# Substitutions in a nanobody against a Pontibacter STAS/SEC14 protein

The target was a STAS/SEC14 domain-containing protein from Pontibacter, possibly a single domain of it: MIIENPVLRLDYNPATDVLHVEWPDVKEYTVAEAEYAIESIVSTLRLYDIKYLLADTRKGVVEIPQERYKTIITNFAVSLVATRVRKLARVVPDLSLRAQAIQEVKQETQLKVEIQTFMNVEEATQWLTA

The starting binder was a nanobody (VHH): EVQLVESGGGLVQPGGSLRLSCAASGFTFSDYYMSWVRQAPGKGLEWVAVISDDGDVNMYVDSVKGRFTISRDNAKKSLYLQMNSLRAEDTAVYYCARLMPTAEGFPPRVIDVRGQGTLVTVSS

Residues are numbered sequentially along each chain, not by an antibody scheme. All structures and outcomes here were computed, and none was measured in the laboratory.

The site included a target strand from V62 to I64, the loop before it, a helix bearing Y69 and I73, and a loop around L97 and Q100. The nanobody's CDR3 supplied most of the contacts, pairing with the strand and reaching across to the helix. CDR1 and CDR2 met the loop around L97, while framework residues lay against target V61.

## 1. M100->I

Binder M100, in CDR3, rested against target Q66 and Y69. With isoleucine there, predicted affinity rose, and the variant became the running best.

I100 kept both partners, although the backbone of binder P101 lost a hydrogen bond to target Y69. The contacts do not explain the gain, but a less flexible side chain may have covered the same surface at a lower entropic cost.

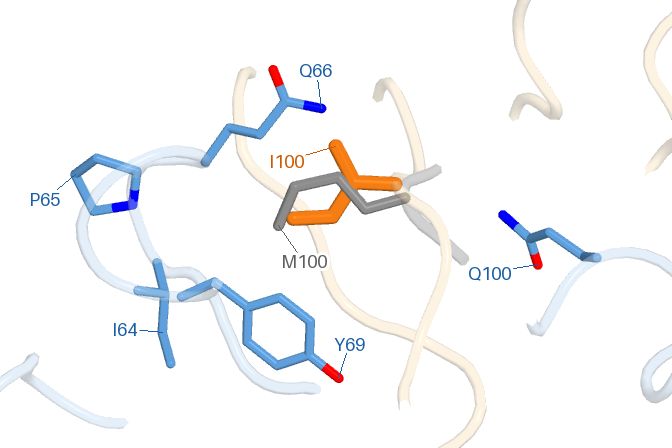
M100->I near target Q66 and Y69, with the old side chain in gray, the new one in orange and target residues in blue. These views use one predicted model apiece and draw its polar contacts as dashes; the text counts only contacts that most of the models share.

## 2. V57->N and N58->A

In CDR2, V57 touched target S96, and N58 had no lasting contact. The two substitutions together raised predicted affinity, and both were carried forward.

N57 still met S96, and A58 grazed target D94. Elsewhere, binder F106 lost contact with target I72, and binder P108 with target L97. Asparagine may suit a polar serine neighbour better than valine does, but neither substitution can be credited separately.

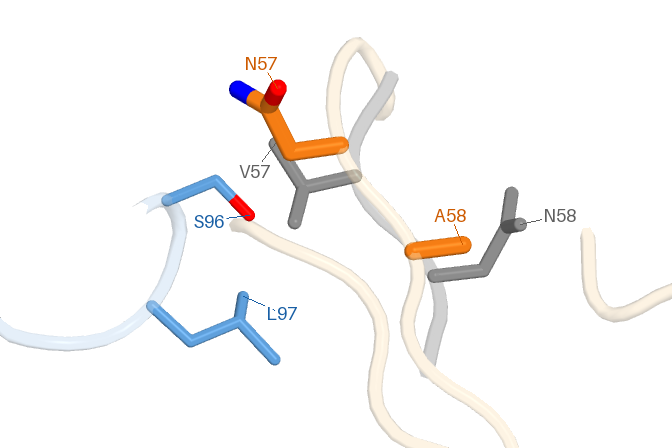
V57->N and N58->A beside target S96 and L97.

## 3. Y32->T and G105->D

Y32, in CDR1, made no consistent contact, while G105, in CDR3, brushed target A55, T57, L88 and R90. Predicted affinity fell sharply, and the pair was dropped.

The variant could not be placed reliably on the target. Glycine may have fitted a space too tight and too nonpolar for aspartate, although an effect of Y32->T cannot be excluded.

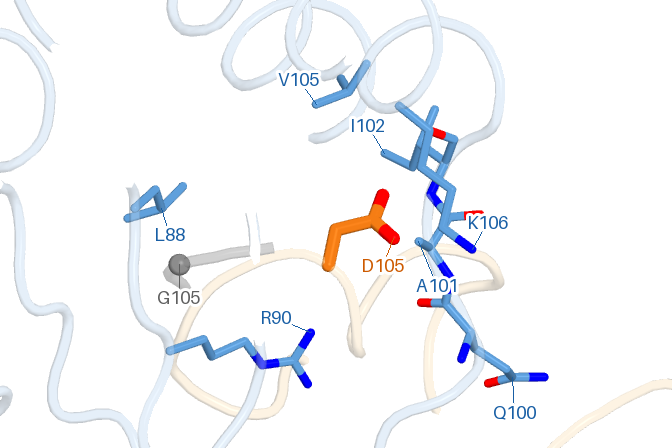
G105->D, with the variant laid onto the earlier design's pose, near target L88, R90 and I102.

## 4. T102->F

Binder T102 lay against target Y69 and shared a backbone hydrogen bond with target Q100. Phenylalanine brought a large fall in predicted affinity, so threonine stayed.

No dependable model of the complex emerged. A backbone hydrogen bond requires close approach, and a bulky ring probably could not be accommodated at that distance.

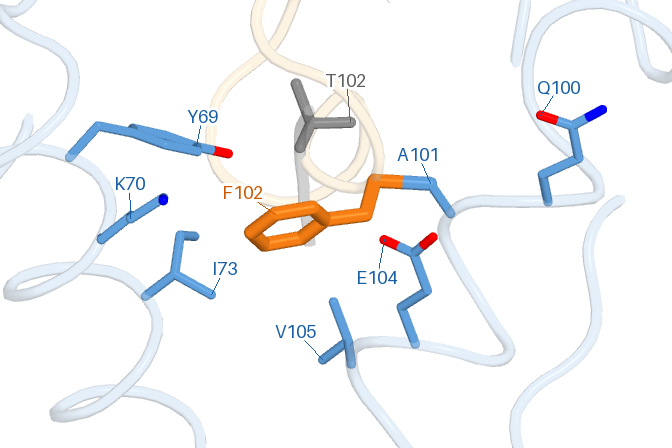
T102->F among target Y69, I73, Q100 and A101.

## 5. A58->T and D112->G

Binder A58 only skimmed target D94, whereas D112, late in CDR3, sat against target P65 and Q66. When both were replaced, predicted affinity fell far below that of the running best, which was retained.

The binding geometry was uncertain. Glycine might have loosened the backbone next to binder I111, which paired with the target strand, but this trial could not separate the two substitutions.

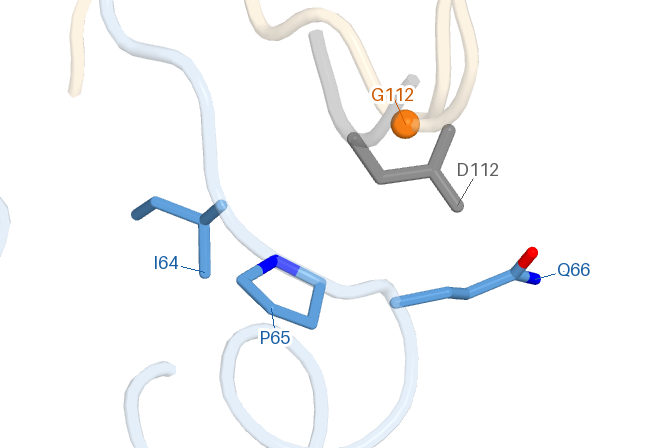
D112->G next to target I64, P65 and Q66.

## 6. D112->N

Here binder D112, the neighbour of target P65 and Q66, was changed alone. Predicted affinity fell steeply, and aspartate was kept.

There was no trustworthy complex to inspect. Asparagine has nearly the shape of aspartate but no charge, so the carboxylate seems to have mattered, perhaps by holding CDR3 in shape. Its loss could also account for the result with glycine.

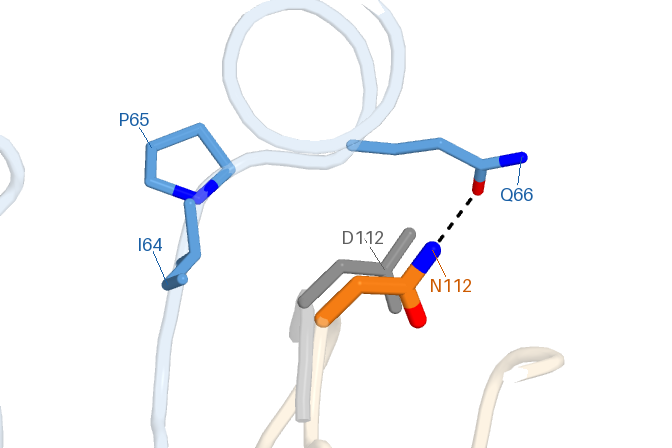
D112->N with target I64, P65 and Q66.

## 7. R109->I

The side chain of R109, in CDR3, donated a hydrogen bond to the backbone of target R58, and its main chain paired with target V62. Isoleucine left predicted affinity about level, and the running best kept arginine.

I109 preserved the pairing and leaned on target V61, while binder W47 gained contact with target P93. In this design, the added nonpolar contact may have offset the lost hydrogen bond.

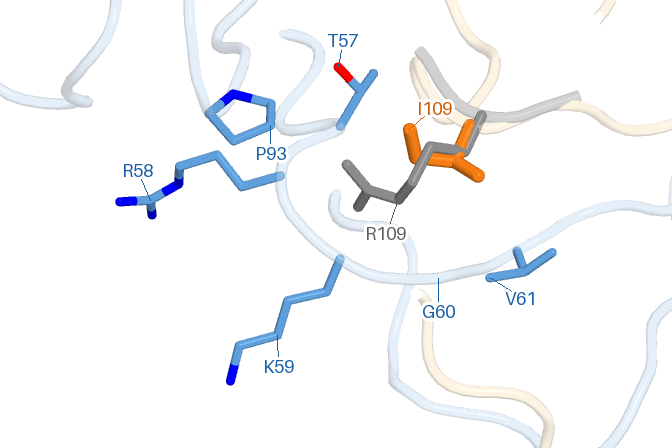
R109->I beside target residues T57 to V61 and P93.

## 8. Y33->Q

Y33, in CDR1, covered target L97 and Q100. Predicted affinity fell with glutamine, and the substitution was not kept.

Q33 scarcely reached either partner. Binder F106 traded target I73 for A55, binder N57 left target S96, and binder R109 lost its bond to target R58. The broad aromatic ring probably supported the target loop in a way that a slim, polar side chain could not.

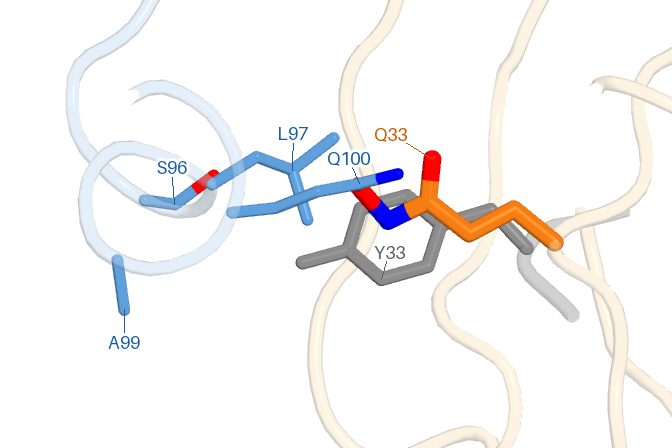
Y33->Q facing target L97 and Q100.

## 9. Y33->R and T102->L

This trial replaced binder Y33, which touched target L97 and Q100, and binder T102, which met target Y69 and the backbone of Q100. The result was a large fall in predicted affinity, and neither substitution was adopted.

The variant had no well-defined placement. Either change could have been responsible, since removing the ring at 33 and enlarging residue 102 had each been unfavourable alone.

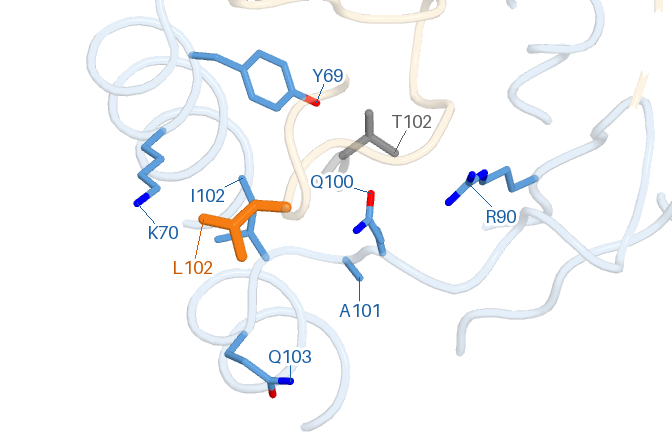
T102->L, with the variant superimposed on the earlier design's pose, near target Y69, Q100 and I102.

## 10. P107->G

P107, in the middle of CDR3, lay against target W23. On its replacement by glycine, predicted affinity fell a long way, and proline remained.

The modelled complex was too uncertain to give new contacts. Proline restricts the backbone and fits well against aromatic rings, so glycine probably cost both loop rigidity and nonpolar surface.

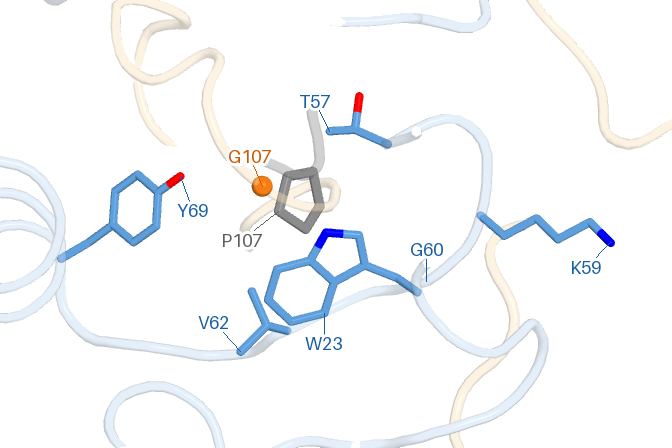
P107->G near target W23, V62 and Y69.

## 11. S52->V

S52, in CDR2, had no persistent partner on the target. Predicted affinity was essentially unchanged with valine, and the running best stood.

V52 found no partner either. The extra nonpolar surface presumably contributed little because it was not buried against the target.

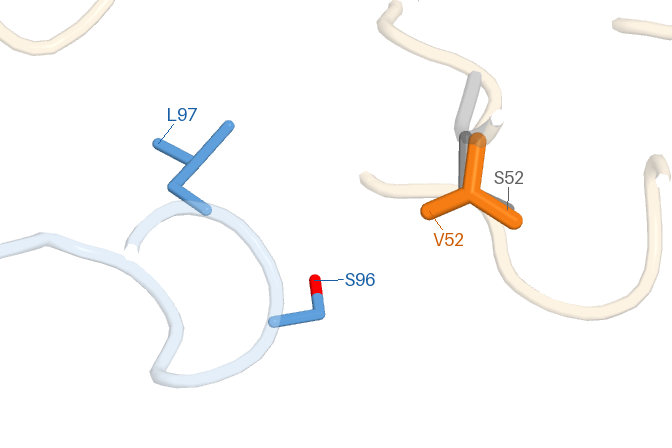
S52->V with target S96 and L97.

## 12. P101->Y and A103->W

Binder P101 touched target Q100. Binder A103 touched target I73 and V105, and its backbone formed a hydrogen bond with target Y69. With aromatic residues at both positions, predicted affinity fell sharply, and the pair was discarded.

No reliable arrangement of the two chains was obtained. Losing proline may have altered the loop, or either new ring may have fitted poorly. The trial did not distinguish these possibilities.

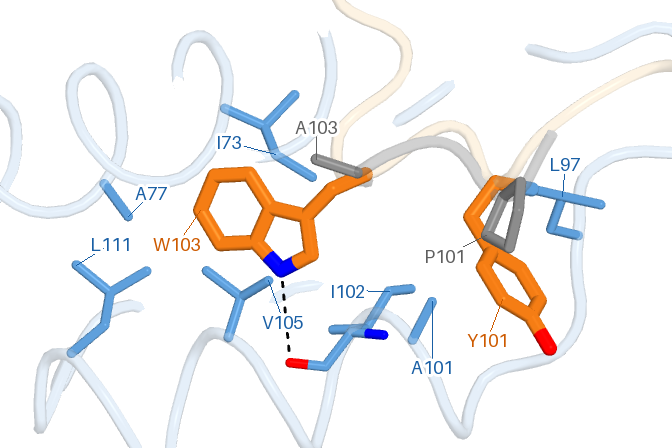
P101->Y and A103->W among target I73, A77, L97, V105 and L111.

## 13. A103->F

Binder A103, whose methyl group met target I73 and V105, was next replaced alone. Predicted affinity rose greatly, making this variant the running best.

F103 kept those contacts and the backbone bond to target Y69, and also reached target F76, A77 and L111. The ring apparently filled a hydrophobic pocket that alanine had left largely empty. The preceding trial's fall may therefore have come from tryptophan's greater bulk or from P101->Y.

Elsewhere, binder Y33 and W47 gained hydrogen bonds to the target backbone at R98 and R58, respectively, and binder E46 met target D25. Binder N57 parted from target S96, and binder F106 from target W23 and I38.

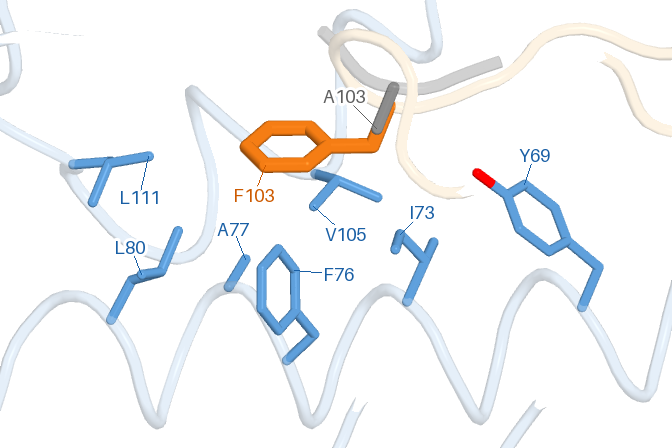
A103->F surrounded by target I73, F76, A77, V105 and L111.

## 14. R109->M

In the running best, binder R109 now formed hydrogen bonds to the backbone of target T57, K59 and G60, besides touching V61 and pairing with V62. Methionine caused a steep fall in predicted affinity and was not carried forward.

M109 retained the V61 and V62 contacts but none of the side-chain hydrogen bonds. Binder P108 gained contact with target K59, while framework V37, E46 and W47 lost target V61, D25 and K59, respectively.

Isoleucine had been tolerated here before A103->F, when arginine was less extensively bonded. Arginine may thus have become more valuable as the interface adjusted, although differences between isoleucine and methionine could also have contributed.

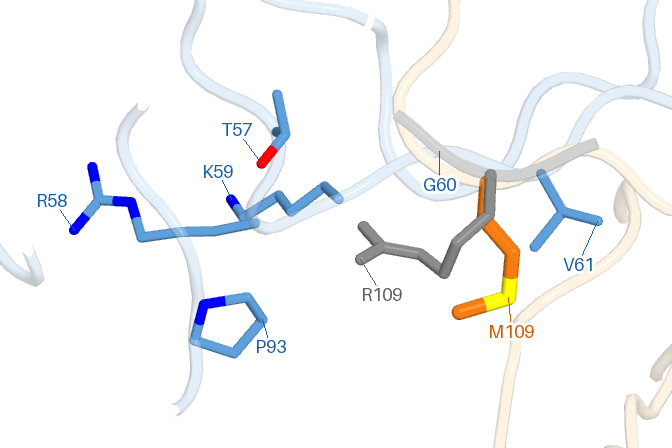
R109->M alongside target T57, K59, G60 and V61.

## 15. P108->G

Binder P108 rested on target W23 and T57. Predicted affinity fell heavily with glycine, leaving the running best unchanged.

The variant's position on the target could not be established. As at binder position 107, proline probably both stiffened CDR3 and offered a compact surface to the target's tryptophan.

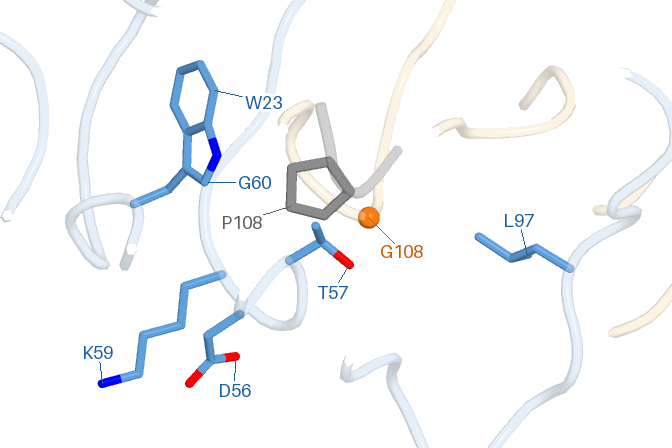
P108->G near target W23, T57 and K59.

## The best design and what the target favours

The best design overall came from trial 13 and carried V57->N, N58->A, M100->I and A103->F. Its predicted affinity was far above that of the start, and its interface was modelled with confidence.

Its sequence was: EVQLVESGGGLVQPGGSLRLSCAASGFTFSDYYMSWVRQAPGKGLEWVAVISDDGDNAMYVDSVKGRFTISRDNAKKSLYLQMNSLRAEDTAVYYCARLIPTFEGFPPRVIDVRGQGTLVTVSS

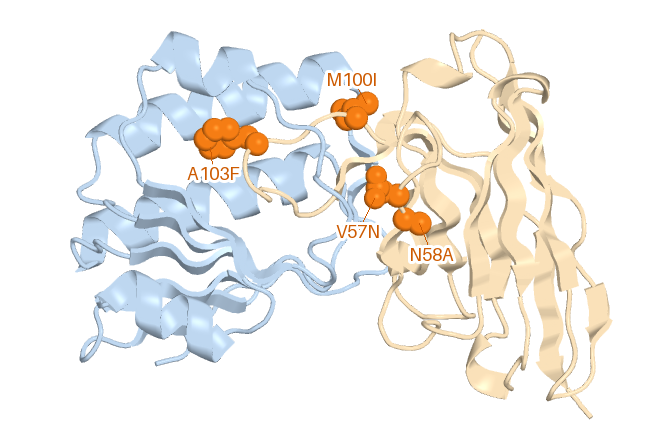
The whole final complex, with the target in pale blue, the binder in pale orange and side chains that differ from the start as orange spheres.

The predictions favoured a firmly shaped CDR3 that combined hydrophobic contact with backbone hydrogen bonds. The clearest gain came from phenylalanine at binder position 103, in the pocket lined by target I73, F76, A77, V105 and L111. Isoleucine was preferred to methionine at 100, and prolines at 107 and 108 suited target W23. The backbones of binder R109 and I111 paired with the target strand, and arginine's side chain held the adjoining loop.

Around this core, the predictions favoured a small threonine at binder position 102, a charged aspartate at 112 and an aromatic tyrosine at 33, with N57 and A58 supported only as a pair. Binder F106 occupied a further hydrophobic patch, binder E104 formed a salt bridge with target R90, and binder R114 did so with target E28 and E63, but these positions were never varied.

The changes to avoid, on these predictions, were glycine at 107 or 108, added bulk at 102, loss of the charge at 112 or the ring at 33, and methionine at 109 alongside F103. Y32->T with G105->D and P101->Y with A103->W were also strongly disfavoured, though only tested as pairs.